# Editing a minibinder against LolB

The target was LolB, an outer-membrane lipoprotein from Azoarcus sp. Its binding site spanned several strands, their neighbouring loops and a short stretch of helix.

Target sequence: CATPTPRAERAVLREVSAQFFLGGRMSASDGNQGASGRIEWQHDTAGDEVTVYSPLGQIAARLISSPTGAELLTSDGQRYQAENAEALMPRVFGFGVPVSRLAHWVQAAPPPGAEVRELDAAGRPALVIDQGWRVDYLEYPDTRARTLPTRVEVSRGDARIRLIIDQWELLQ

Starting minibinder, 94 residues: MESEEEREERFERIKRKLNEYLKEETKEFGGDLESFDNLQRIMRENNDDISLEEFLKIVKEKKKRGGFLFEITREEAIFFYRKYKEIKKEVEEE

Folding the sequences together gives this model.
Amino acid sequence: CATPTPRAERAVLREVSAQFFLGGRMSASDGNQGASGRIEWQHDTAGDEVTVYSPLGQIAARLISSPTGAELLTSDGQRYQAENAEALMPRVFGFGVPVSRLAHWVQAAPPPGAEVRELDAAGRPALVIDQGWRVDYLEYPDTRARTLPTRVEVSRGDARIRLIIDQWELLQ
Amino acid sequence: MESEEEREERFERIKRKLNEYLKEETKEFGGDLESFDNLQRIMRENNDDISLEEFLKIVKEKKKRGGFLFEITREEAIFFYRKYKEIKKEVEEE
Repeated sequence: CATPTPRAERAVLREVSAQFFLGGRMSASDGNQGASGRIEWQHDTAGDEVTVYSPLGQIAARLISSPTGAELLTSDGQRYQAENAEALMPRVFGFGVPVSRLAHWVQAAPPPGAEVRELDAAGRPALVIDQGWRVDYLEYPDTRARTLPTRVEVSRGDARIRLIIDQWELLQ
Repeated sequence: MESEEEREERFERIKRKLNEYLKEETKEFGGDLESFDNLQRIMRENNDDISLEEFLKIVKEKKKRGGFLFEITREEAIFFYRKYKEIKKEVEEE
């Protein structure tokens, strides 16, 4: 009889890309109020640049981070500065978000210490638990093992972020 | 001389017409109405009876407190206010 190796230990070993661009729609809720809008996120080893678009397509906010600090500039001219992008997340979402781990989560490439709790039929992450956060991979574009997810939900308690990603560019 | 039930019905009619219009206006950009829902709440909390200047001041103050209204631009808030008043007038004339 066959003794197949469980896919959990042989889940797709997904390399995290040090550089990427994603475009899509993000929604966030803390259980009481929420917001959504189109975002574009440029990530690399030097930092992050996130542009948030308003409902009618204007640039509503821009977040830029680097090893020396982070800045959020809104369309009404307000400027918020912090040590890093994570310190600005309560202002953006209304709750804290671990930005460095989010960069792994959106690629379905969980960082060390994350628990891949469920896999789909292709061996790709379906459910990841990481530092108390739940990451659900609701959609991939096809059945190939290395494709990037197109619908991701990140939650902890009442806090929820949903990404519907329509553009991926990996720049490794 | 509007009863509370008539007032709530009026707000619901305004909301329905406005959301129908805004869904069409935002569909190129994903059809996101949540930011406009926040603005409608401001109008409701002030009984439809605030000036554009007063409305923009409230929006600016809520943006200073952080959270979800920062994604609305001043131009979009003005656009919303004017469209809201137009639709309110339509509903009141029905």

All structures and outcomes here came from structure prediction rather than measurement, so real binding may differ. Each round edited the best binder so far, called the reference, and was compared with it. Residues belong to the binder unless marked as the target's.

## Round 1: E34K and F70Y

With E34K and F70Y, computed binding went down. E34 in helix 2 had rested on target G34 and A35, and loop residue F70 on target A61, T74 and V92. The variant could not be placed reliably, leaving the cause unclear.

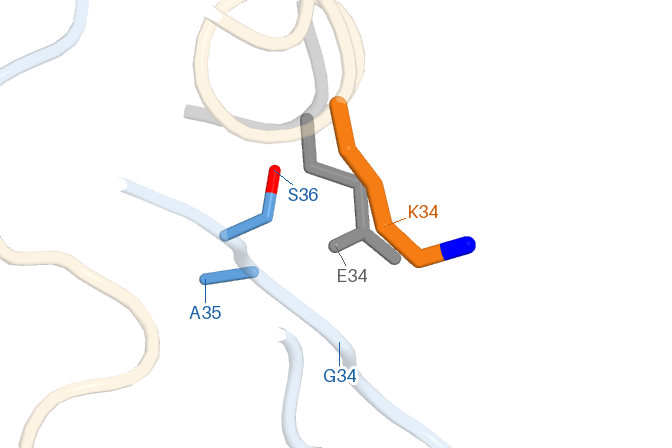
E34K near target G34, A35 and S36, with the old side chain gray, the new one orange and target residues blue. The close-ups each come from a single predicted structure, whose polar contacts are dashed; a bond that most other predictions lack is treated as absent in the text.

## Round 2: F29Y, E71F, E76D and F79L

Predicted affinity increased greatly with F29Y, E71F, E76D and F79L, and all four entered the reference. Loop residue E71 had only grazed the site, whereas F71 lay against target M26, A35, S36 and V52. An aromatic ring plausibly suited this largely nonpolar patch better than a charge, though no edit was tested alone. Y29 and L79 preserved contact with target L56, and D76 retained a hydrogen bond to target S54.

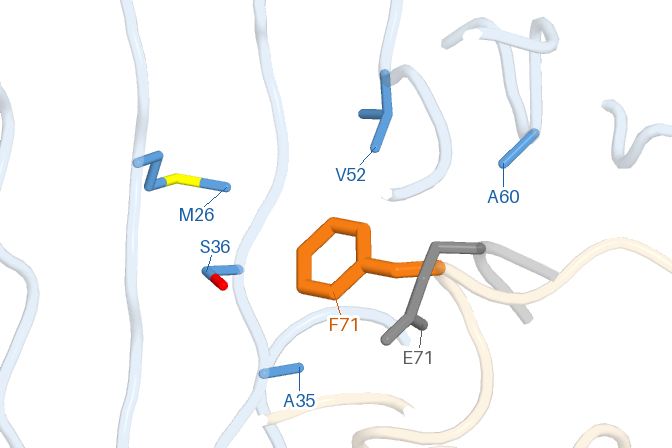
E71F beside target M26, A35, S36 and V52.

## Round 3: R65K and F70L

Computed binding went up with R65K and F70L, and both were kept. Position 65 in helix 3 still just brushed target R91. The smaller L70 held target T74 and exchanged target A61, L72 and V92 for R91, so leucine may have fitted better despite touching less.

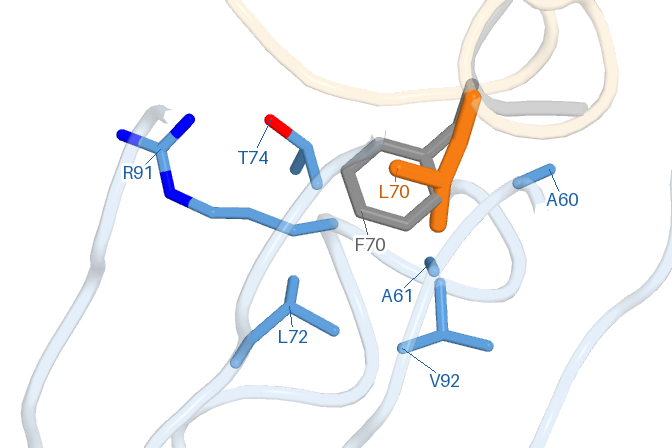
F70L among target A61, L72, T74, R91 and V92.

## Round 4: E25L, Y29N, G66N and F68H

Together, E25L, Y29N, G66N and F68H decreased predicted affinity. Loop residue F68 had covered a broad patch including target A28, A35 and F93, but H68 reached only target Q33. N29 gave up target L56 and G57, and G67 lost its backbone hydrogen bond to target R91. These losses probably outweighed L25's new contact with target L56.

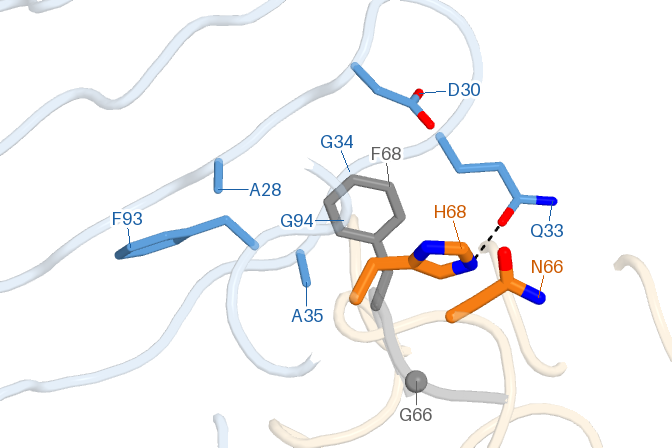
F68H and G66N near target A28, Q33, A35 and F93.

## Round 5: E34M and F68P

E34M and F68P sent computed binding down. M34 touched the same residues as the glutamate, while P68 lost target A28, S29, D30 and F93. Proline was probably too compact to replace the phenyl ring.

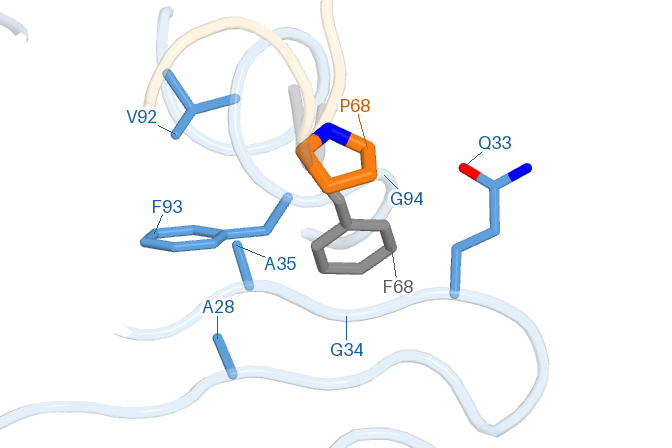
F68P beside target Q33, G34, A35 and F93.

## Round 6: G30E and K60H

Predicted affinity decreased after G30E and K60H. Hydrogen bonds formed from E30's backbone to target R25 and from H60 in helix 3 to target D76. However, T26 and Y29 lost packing on the target's P55–G57 loop, which may have mattered more.

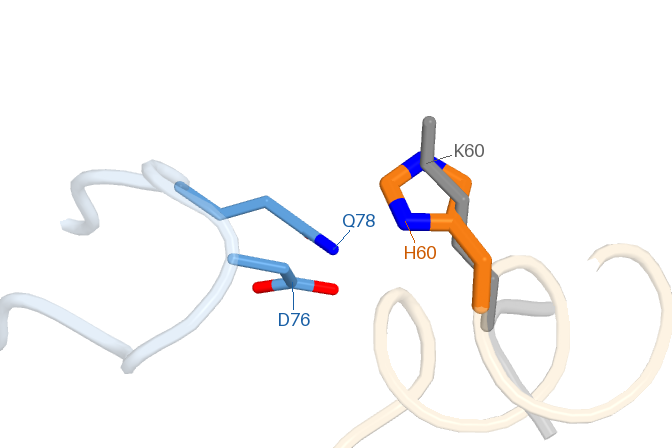
K60H near target D76 and Q78.

## Round 7: D32Y and E34N

With D32Y and E34N, predicted affinity decreased. Loop residue Y32 reached beyond target S36 to R25, G37, R38 and P55, and N34 added hydrogen bonds to target A35 and S36. F36 did lose target L56, but the otherwise richer contacts did not explain the decline.

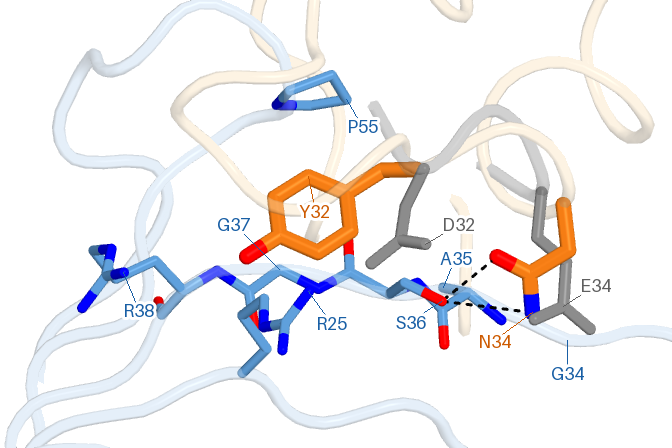
D32Y and E34N along target R25, A35, S36 and R38.

## Round 8: T26Y and R74S

Computed binding went down with T26Y and R74S. Y26 in helix 1 still met target P55 and L56, and S74 gained a hydrogen bond to target D76. Nearby Y29 left target L56 and G57, perhaps crowded by the added ring.

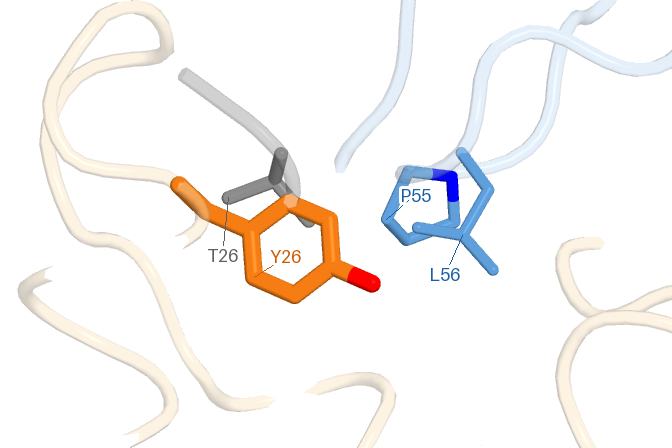
T26Y against target P55 and L56.

## Round 9: S35L and F68Q

S35L and F68Q decreased predicted affinity sharply. In helix 2, leucine gave up serine's hydrogen bond to the backbone of target S36. Q68 bonded to the backbone of target F93 but covered much less of the phenylalanine's patch. Either swap could have been costly.

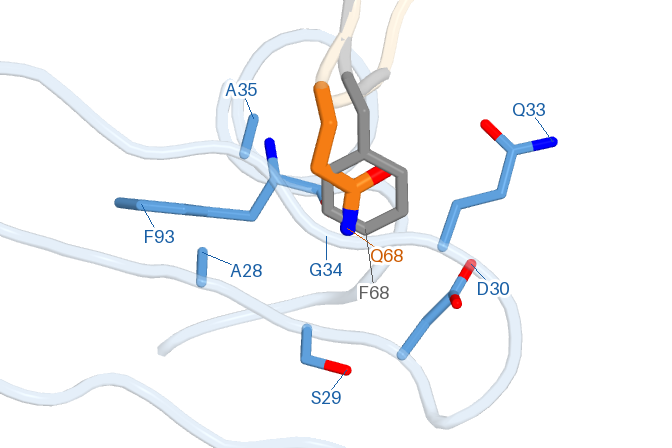
F68Q among target A28, G34, A35 and F93.

## Round 10: E25A and I72L

Predicted affinity increased with E25A and I72L, which joined the reference. Position 25 still skimmed target L56, and loop position 72 still rested on target P55, so neither offered a clear explanation. Elsewhere, K63 gained a salt bridge to target D76, a possible contribution.

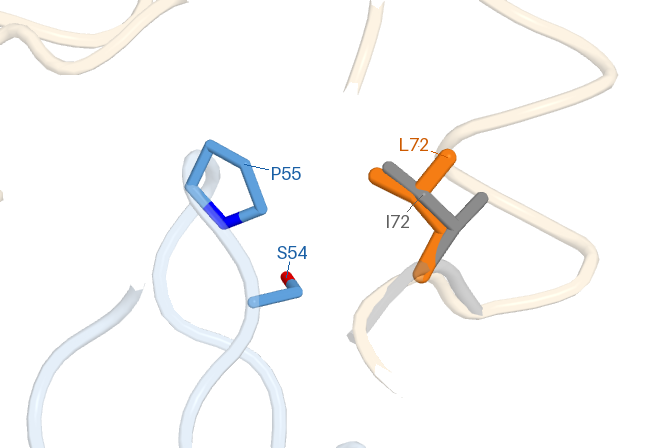
I72L beside target S54 and P55.

## Round 11: E9R and E28P

E9R and E28P left computed binding essentially unchanged and were not kept. Neither position, in helix 1 and the following loop respectively, made lasting contact with the target before or after.

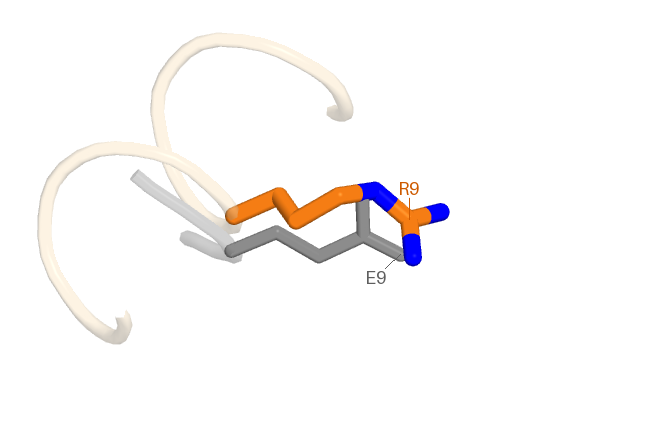
E9R, with no target residue close enough to draw.

## Round 12: G67E and L70F

Computed binding went down steeply with G67E and L70F. The binder shifted, position 67 lost its backbone hydrogen bond to target R91, and position 70 moved from target T74 and R91 to target P55. Earlier references had accommodated F70, so losing glycine's backbone freedom seemed the likelier cause.

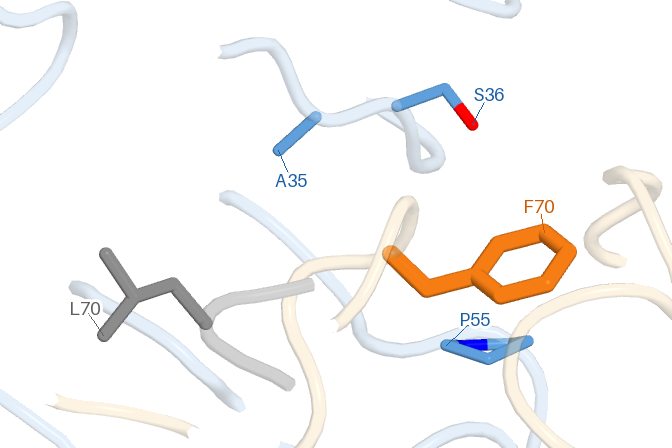
L70F near target A35, S36 and P55, with the old binder laid onto the new pose.

## Round 13: G67L and D76E

G67L and D76E brought a large decrease in predicted affinity. L67 bonded to the backbone of target V92 instead of R91 and lay on target A28, A35 and F93, the patch used by F68. E76 in helix 4 kept the bond to target S54, so a rearranged loop around position 67 was again the stronger suspect.

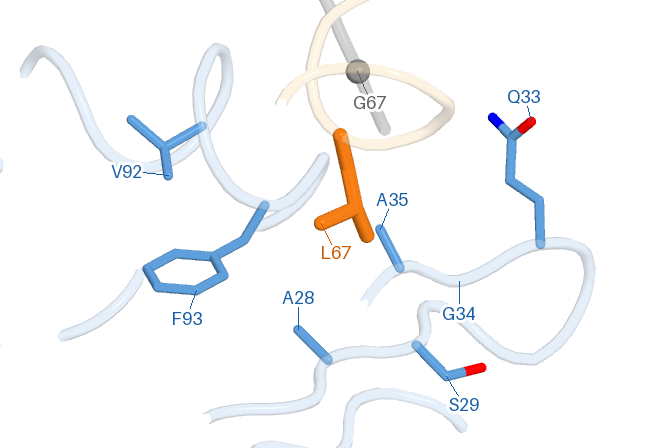
G67L among target A28, A35, V92 and F93.

## Round 14: F68H and T73V

After F68H and T73V, computed binding went far down. H68 formed a hydrogen bond to target D30 but lost target A28, S29, A35 and F93. Like the other replacements for F68, it apparently left too much surface uncovered. V73 also lacked the hydroxyl for threonine's bond to target Q58.

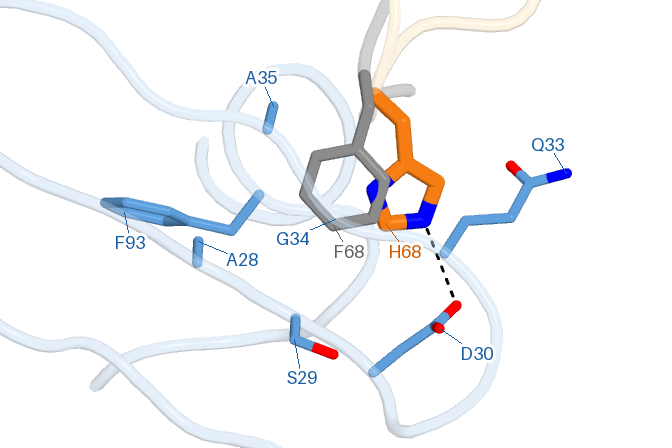
F68H near target D30, Q33, G34 and F93.

## Round 15: D32N and G66N

Predicted affinity decreased with D32N and G66N. Neutral N32 kept the hydrogen bond to target S36 but lost the salt bridge to target R25, suggesting that the charge helped. N66 bonded to target Q33, while K63 parted from target D76.

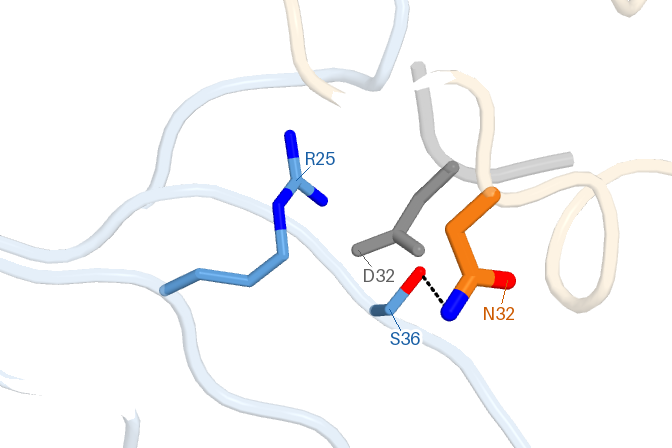
D32N beside target R25 and S36.

## Round 16: Y29V and S35I

Y29V and S35I drove computed binding sharply down. V29 touched target P55 instead of L56 and G57. I35 lost serine's contact with target A35 and its bond to target S36. As in round 9, a bulky nonpolar residue seemed ill suited to position 35.

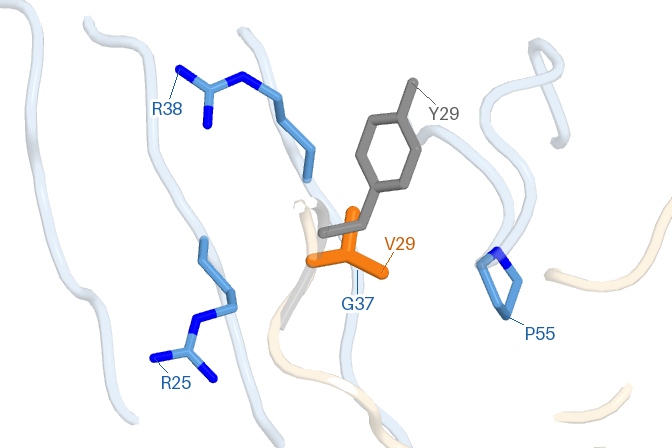
Y29V near target R25, R38 and P55, with the old binder laid onto the new pose.

## Round 17: E34H and D76N

With E34H and D76N, predicted affinity decreased. H34 stayed on target G34 and A35. N76 bonded to target S54 and Q58, but both it and L79 lost target L56. That lost packing, or the removal of two negative charges, may have been responsible.

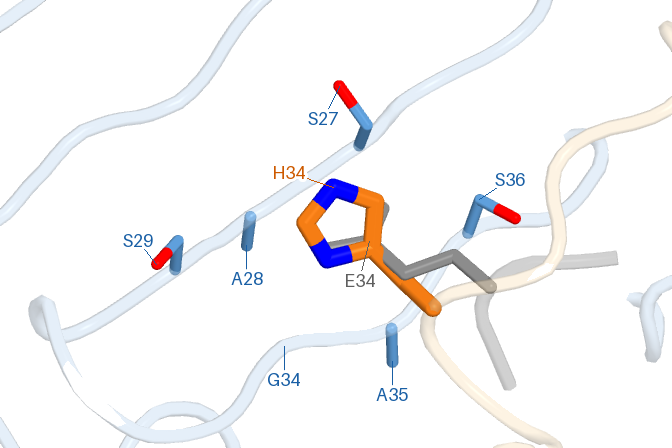
E34H beside target G34, A35 and S36.

## The final design

The best design came from round 10 and carried E25A, F29Y, R65K, F70L, E71F, I72L, E76D and F79L. Its predicted affinity was far above that of the start.

Final sequence: MESEEEREERFERIKRKLNEYLKEATKEYGGDLESFDNLQRIMRENNDDISLEEFLKIVKEKKKKGGFLLFLTREDAILFYRKYKEIKKEVEEE

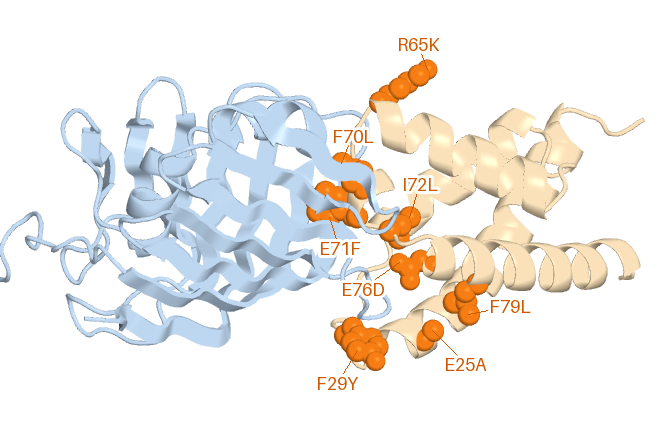
The final complex, with the target pale blue, the binder pale orange and side chains that differ from the start as orange spheres.

## What LolB wants from a binder

The predictions favored a nonpolar binder loop, with F68 spread over target A28, A35 and F93, F71 against target M26 and V52, and leucines at 70 and 72. T26, Y29, F36 and L79 covered the target's P55–G57 loop. Glycine at 67 appeared to permit the backbone bond to target R91.

Around this packing, the predictions favored short polar side chains: D32 for target R25, S35 for target S36, T73 for target Q58 and D76 for target S54.

Because edits always came in groups, these preferences remain inferences. The changes to avoid were replacing G67, F68 or E34, putting a bulky nonpolar residue at 35, and gaining peripheral hydrogen bonds at the expense of packing on target L56.